# Nanobody mutations at the surface of a DUF3768 protein

The starting design was a nanobody modelled against a DUF3768 domain-containing protein from Rhodobacterales. All structures were predictions, and every change in binding was estimated from them by computer rather than measured.

Target sequence: MTKPLDETNQAQTDGQQGRDASLGATDPKGGTGQKEEAAQPLSAASIKKTIAGQNDRFRALDPAIPGRVLVTSGVQQLFEDKNSGGLGALMEAIKSFDAFNTDNDPHGEHDFGSLTFEGERLFWKIDLYDLNFQYGSEEPTNLDTTRRVLTIMLPQEY

Starting nanobody: QVQLVESGGGLVQPGGSLRLSCAASGFFIFFADMYWVRQAPGKGPEWLSHMYQGTGATKYTDSVKGRFTISRDNAKNTLYLQMNSLKPDDTAVYYCVADVFLGVPKYYWGQGTQVTVSS

Structure prediction before any mutation:
Amino acid sequence: MTKPLDETNQAQTDGQQGRDASLGATDPKGGTGQKEEAAQPLSAASIKKTIAGQNDRFRALDPAIPGRVLVTSGVQQLFEDKNSGGLGALMEAIKSFDAFNTDNDPHGEHDFGSLTFEGERLFWKIDLYDLNFQYGSEEPTNLDTTRRVLTIMLPQEY
Amino acid sequence: QVQLVESGGGLVQPGGSLRLSCAASGFFIFFADMYWVRQAPGKGPEWLSHMYQGTGATKYTDSVKGRFTISRDNAKNTLYLQMNSLKPDDTAVYYCVADVFLGVPKYYWGQGTQVTVSS
Repeated sequence: MTKPLDETNQAQTDGQQGRDASLGATDPKGGTGQKEEAAQPLSAASIKKTIAGQNDRFRALDPAIPGRVLVTSGVQQLFEDKNSGGLGALMEAIKSFDAFNTDNDPHGEHDFGSLTFEGERLFWKIDLYDLNFQYGSEEPTNLDTTRRVLTIMLPQEY
Repeated sequence: QVQLVESGGGLVQPGGSLRLSCAASGFFIFFADMYWVRQAPGKGPEWLSHMYQGTGATKYTDSVKGRFTISRDNAKNTLYLQMNSLKPDDTAVYYCVADVFLGVPKYYWGQGTQVTVSS
């Protein structure tokens, strides 16, 4: 599928000198369209299973699943106060989470969890957005048009 | 407040080495795509190296591949650029740049550190 490349307007912040700089390679956040699954009619249940699998891969920080991580100010302060280099261990705990049930995962999408990490209760969630992080994704299973945000937060920030 | 503070620049002879550091605060570099960018006199910015969020996978532009090494220390929240076999063409201001999501997609830039490679 050919896309016009005229005016590659990346989401640049105001105040930048209008720079549109990139490495000689595509930014991994831009997605490559490397879907190998055959296109076919998907049931609602199959769509949810696909979303869950993609969410599981994303919280494992699989670079093939494009998205961003948002650490709330409360969580950031918590780790700064502990002087912790434990972010890898936190992400391993989030990756390993499997305590989904009908109360916390009613749609089966694996998009929310609660865990205790080093004595602190944390929530994580995954939301699916369009490419500009402004609106919900219109085609959640399509990695070319969907961007995930994994938010790590305190319960009172939920 | 996001802050990126580069250090380690200076004057070095051709063939020499320097190690640049970038101390980050206000976010965790583990969750950011981190870059080194340089701007030589009379030229536009050149994005040299990329360290991917999370995994820490690295990429380099051809002009520095094999000579420069990007690395990070997540516990110190610090990014590094080891520069070896320096050439006069490497003379530039070197910037640490972060692409970290704090609610909006935005690049955050340090002030830069001067590297001069001259006899």

Residues are numbered sequentially along each chain, without an antibody numbering scheme. In CDR1, F28, F30 and F31 covered a largely hydrophobic target patch comprising L61, strand residues V69 and V71, and helical residues including F79, L87 and M91. In CDR2, Q53 hydrogen-bonded to the backbone of target G67. In CDR3, D99 formed a salt bridge with target R68, while F101 lay against target R68, F133 and V149.

Each candidate was made from, and compared with, the best design so far, termed the template. Mutations always refer to the nanobody.

## The R68 strand and the hydrophobic patch

The first candidate combined Y52L in CDR2, where the tyrosine grazed target P28, with D99I at the salt bridge to target R68. Predicted binding was greatly reduced, and the complex could not be modelled reliably. Isoleucine cannot balance the arginine's charge, a plausible cause, although Y52L may have contributed.

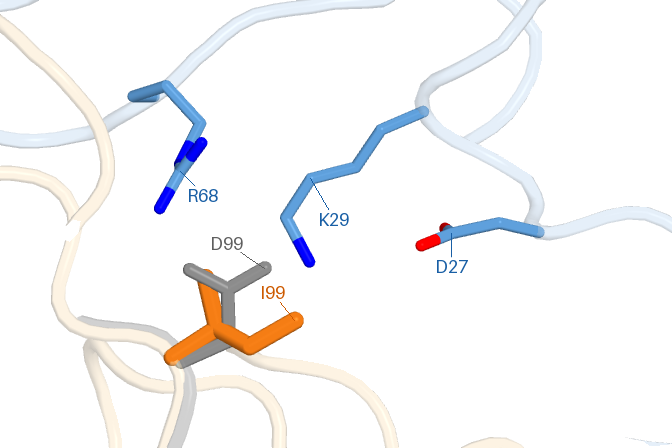
D99I, overlaid on the earlier pose near target D27, K29 and R68, with the old side chain gray, the new one orange and target residues blue. Only one of the repeated predictions is pictured each time, with dashes for its possible hydrogen bonds; the text goes by what most predictions agree on, which may be fewer bonds.

F30L was paired with T55S. F30 had rested on target L61, L87 and M91, and T55 in CDR2 had brushed target L61 and P63. Computed binding went up, and this candidate became the template. In a shifted pose, L30 kept target L87, S55 stayed near target P63, and nanobody F101 gained target L70. The smaller side chains may have let the loops settle more favorably.

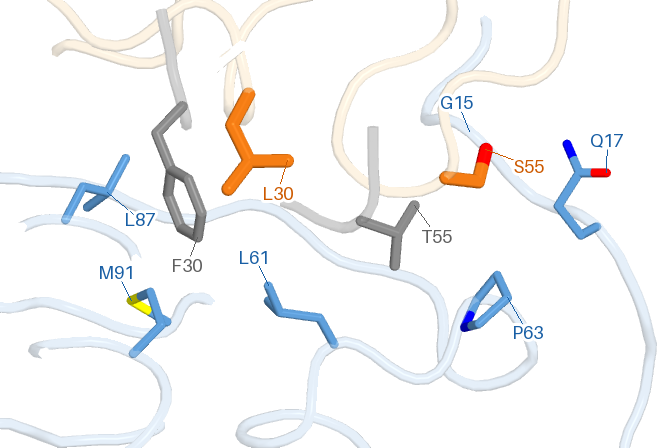
F30L and T55S with target L61, P63, L87 and M91.

Two CDR1 mutations followed: F28K, at a ring contacting target V71, Q76, F79 and L87, and D33F, at another salt bridge to target R68. The result was a large predicted loss, with no dependable placement of the nanobody. Putting a charge into a hydrophobic site and removing one beside an arginine could each have been costly.

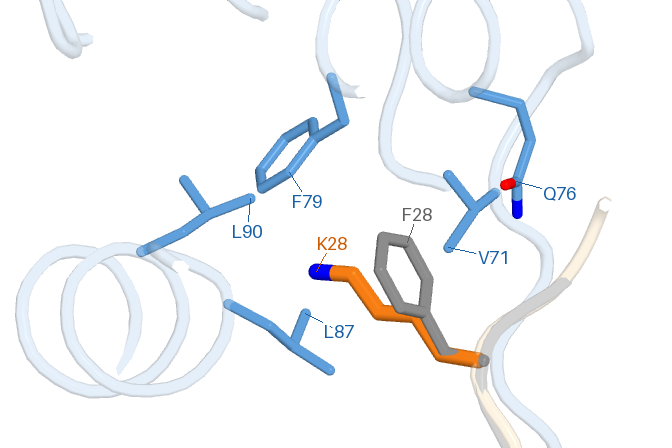
F28K, overlaid on the earlier pose, with target V71, Q76, F79 and L87.

F28L altered the same ring and came with F31W. F31 had contacted target V69, V71, L87 and M91, and made a backbone hydrogen bond to target R68. Predicted affinity was much lower, and the binding mode was uncertain. Both replacements were hydrophobic, suggesting that shape mattered too: leucine might underfill one site, or tryptophan crowd the other.

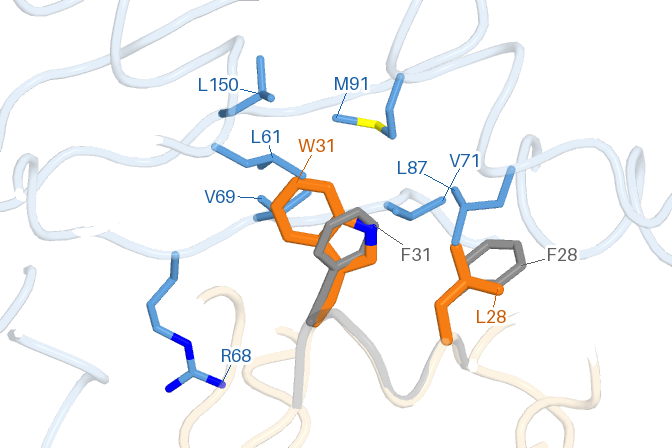
F31W and F28L, overlaid on the earlier pose, with target V69, V71, L87 and M91.

The next candidate enlarged that ring with F28W and added L102V in CDR3, where leucine had lightly touched target L70 and V71. A large predicted gain made it the template. As the pose shifted, W28 retained target V71, F79 and L87 and reached L90 in place of Q76, while V102 only skimmed target L70. The broader ring or the more compact, β-branched valine may have improved the fit, but their effects were not separated.

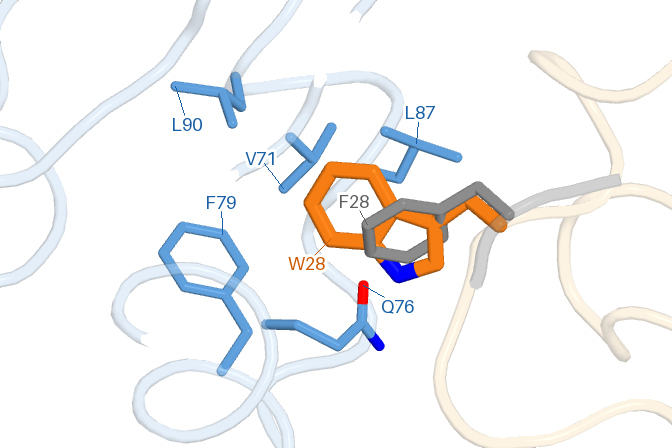
F28W with target V71, Q76, F79, L87 and L90.

## CDR3 and the target's N-terminus

Y35H changed a CDR1 tyrosine lying against target P4, and G103R changed a CDR3 glycine in slight contact with target L70 and F133. Computed binding went down sharply, and no reliable pose emerged. Arginine may have been too bulky there or restricted the loop, and histidine offers proline less nonpolar surface.

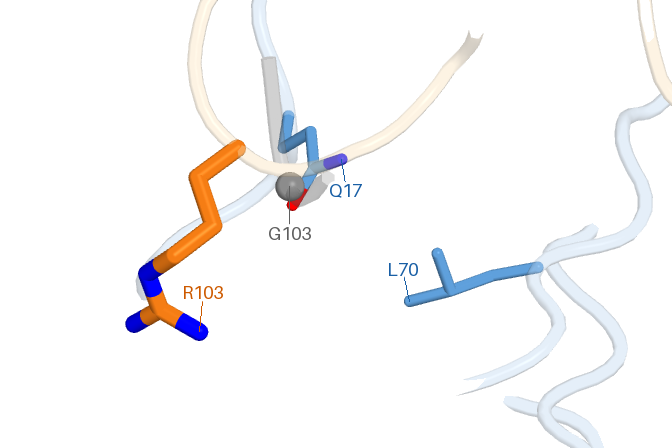
G103R with target Q17 and L70.

Y35F removed the hydroxyl from the same tyrosine, while F101V shortened a side chain contacting target R68, L70, F133 and V149. This pair also gave a large predicted loss and an unresolved binding mode. Valine probably could not span the surface covered by the ring, though the missing hydroxyl may also have mattered.

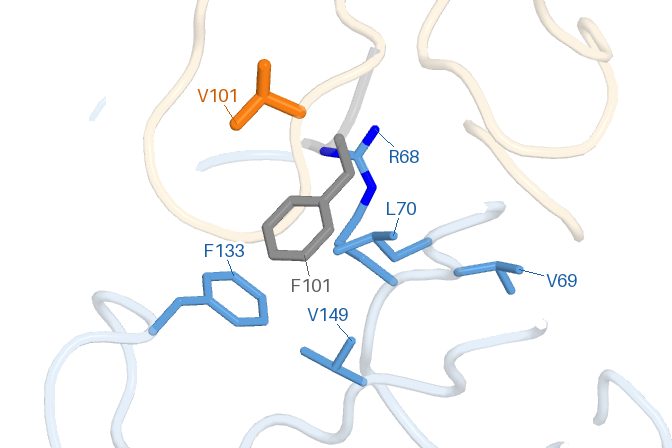
F101V, overlaid on the earlier pose, with target R68, L70, F133 and V149.

I29L, at a CDR1 position without steady target contact, accompanied V102L, which restored the leucine near target L70. Predicted binding was greatly reduced. Neither residue's contacts changed appreciably, but the pose moved: nanobody W28 traded target L90 for Q76, D33 lost its salt bridge to target R68, and S55 left target P63. An indirect effect on loop shape seemed likely, consistent with valine being useful at position 102.

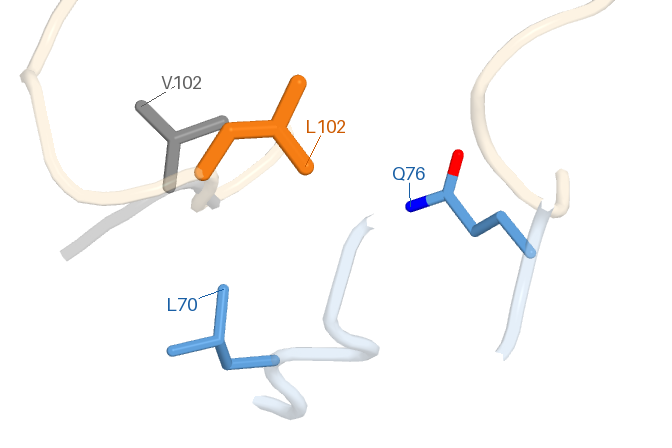
V102L with target L70 and Q76.

## The margins of the interface and the aromatic core

F27I in CDR1 and Y107F in CDR3 changed residues that only grazed target Q76 and P4, respectively. Predicted affinity was lower. In the shifted pose, I27 remained near target Q76 and F107 lay against target K3. These contacts did not explain the loss.

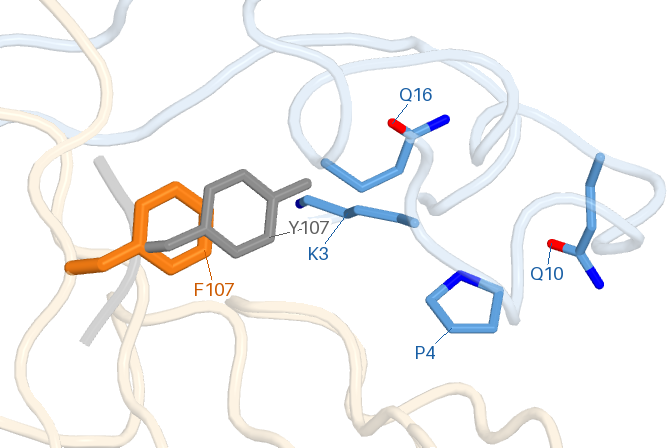
Y107F with target K3 and P4.

F27S was then combined with D99Y, replacing the aspartate that held target R68 through a salt bridge and a backbone hydrogen bond. Computed binding fell steeply. Y99 merely brushed target K3, and S27 moved toward target G86, L87 and G88. Nanobody Q53 and F101 made new hydrogen bonds to the target strand, but W28 lost target V71, F79 and L87. As with D99I, removing the charge may have loosened an anchor for the whole pose.

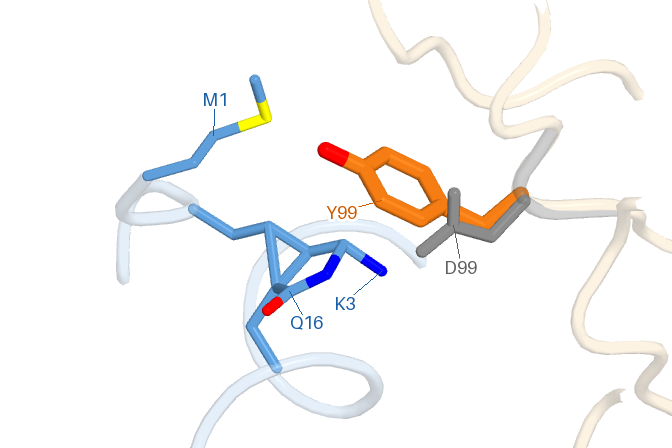
D99Y, with the old binder overlaid on the new pose, near target M1, K3 and Q16.

F31W and Y35F were next tried together. In this template, F31 contacted target L61, V69, V71, L87 and M91 and kept its backbone bond to R68, while Y35 met target P4. Predicted affinity was far lower, without a trustworthy pose. Crowding by tryptophan would fit both F31W candidates, but Y35F had likewise appeared in an earlier loss.

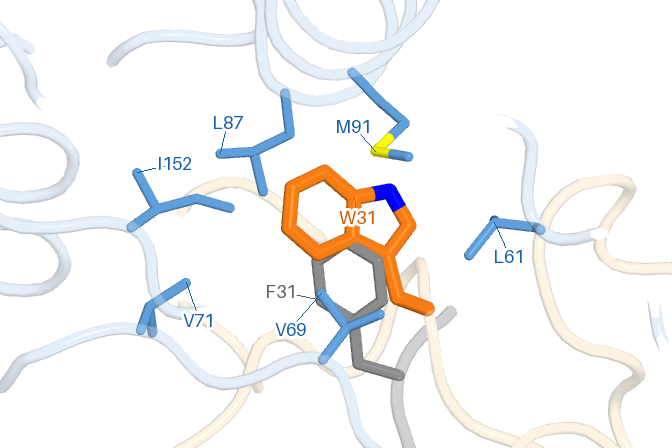
F31W with target L61, V69, V71, L87 and M91.

Y52E and Y107K placed charges where tyrosines had lightly touched the target, Y52 at D14 and Q16 and Y107 at P4. A large predicted loss followed. E52 ended up grazing target P63, and K107 had no steady partner. The pose shifted, separating nanobody W28 from target V71 and L90 and breaking the bond from Q53 to target G67. Charge repulsion, from target D14 or K3, may have contributed.

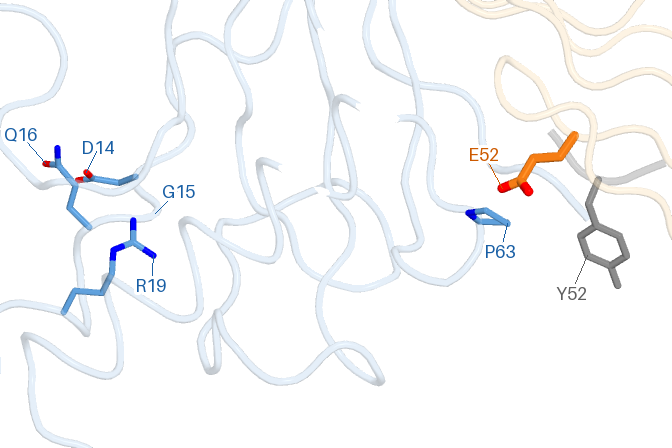
Y52E with target D14, Q16, R19 and P63.

F101I replaced the ring spanning target R68, L70, F133 and V149, and Y107N the tyrosine near target P4. Computed binding went down markedly. I101 retained only slight contact with target R68, and N107 made no steady contact. The displaced nanobody gained some contacts elsewhere but again lost the bond from Q53 to target G67. Together with F101V, this suggested that branched aliphatic residues could not replace the flat ring.

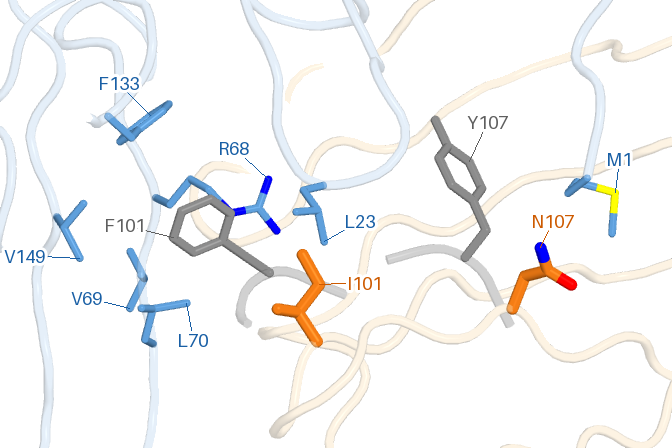
F101I and Y107N with target M1, R68, L70, F133 and V149.

G26Q added a side chain to CDR1 beside target Q76 and E80, while Y52G removed the one near target D14 and Q16. Predicted binding was much reduced, and the placement was unreliable. The original contacts were too slight to explain this, but exchanging glycines can alter loop conformation.

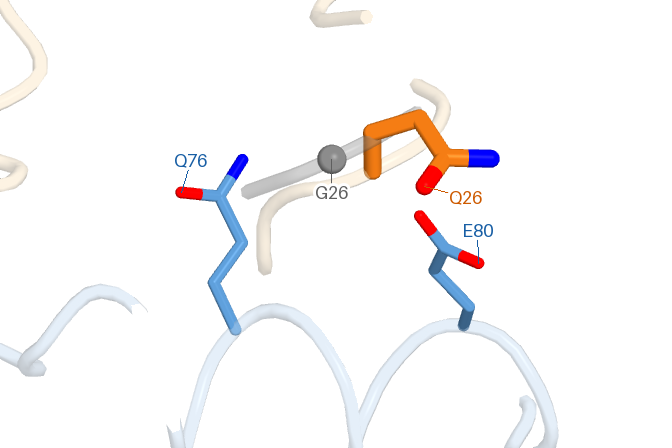
G26Q with target Q76 and E80.

## CDR1 and the helical face

F27L and F31L exchanged two rings for leucines, one at the edge near target Q76 and the other amid target L61, V69, V71, L87 and M91. The predicted loss was large, and no convincing pose was found. Leucine may have underfilled the site at position 31, where the larger tryptophan had also accompanied losses.

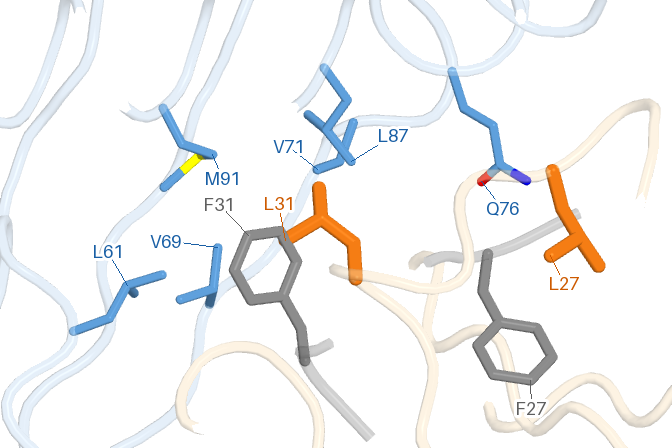
F31L and F27L with target V69, V71, Q76, L87 and M91.

W28F reduced the ring contacting target V71, F79, L87 and L90, and Y107L replaced the tyrosine grazing target P4. Predicted binding was improved, and both mutations were carried forward. F28 exchanged target L90 for Q76, while L107 lay against target M1 and K3. Leucine may suit the methionine and the aliphatic part of the lysine. The result also suggested that tryptophan was dispensable and that L102V had contributed to the earlier gain.

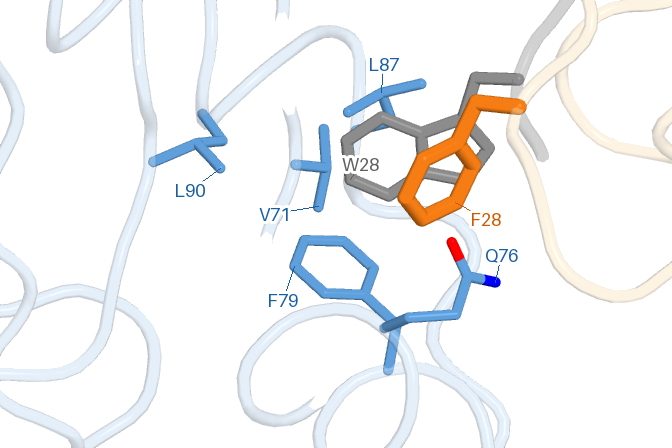
W28F with target V71, Q76, F79, L87 and L90.

## The complete interface

This last template was the best design overall, with much higher predicted affinity than the start and a confidently modelled interface. It differed from the start by F30L, T55S, L102V and Y107L.

Final nanobody: QVQLVESGGGLVQPGGSLRLSCAASGFFILFADMYWVRQAPGKGPEWLSHMYQGSGATKYTDSVKGRFTISRDNAKNTLYLQMNSLKPDDTAVYYCVADVFVGVPKLYWGQGTQVTVSS

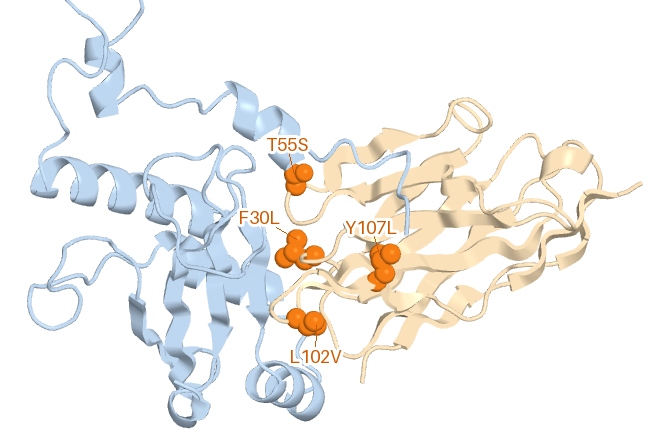
The final complex, with the target pale blue, the nanobody pale orange and side chains differing from the start as orange spheres.

Because mutations came in pairs, individual preferences remain inferences. The predictions favored aromatic coverage of the target's hydrophobic surface: phenylalanine or tryptophan at nanobody position 28 against target V71, F79 and L87, F31 against target V69, V71, L87 and M91, and F101 against target R68, L70, F133 and V149. They also favored an acidic D99, which in the final model bridged target R68 and K3, and Q53 bonded to the backbone of target G67.

Around this core, the favored designs carried the smaller L30, S55 and V102. In the final model, the target's N-terminal segment was held by nanobody Y35, H50, Y52 and L107 and by framework W47 and W109. The predictions argued against removing the acidic partners of target R68, replacing the core rings with aliphatic or charged residues, enlarging F31, or introducing charges at nanobody positions 52, 103 and 107.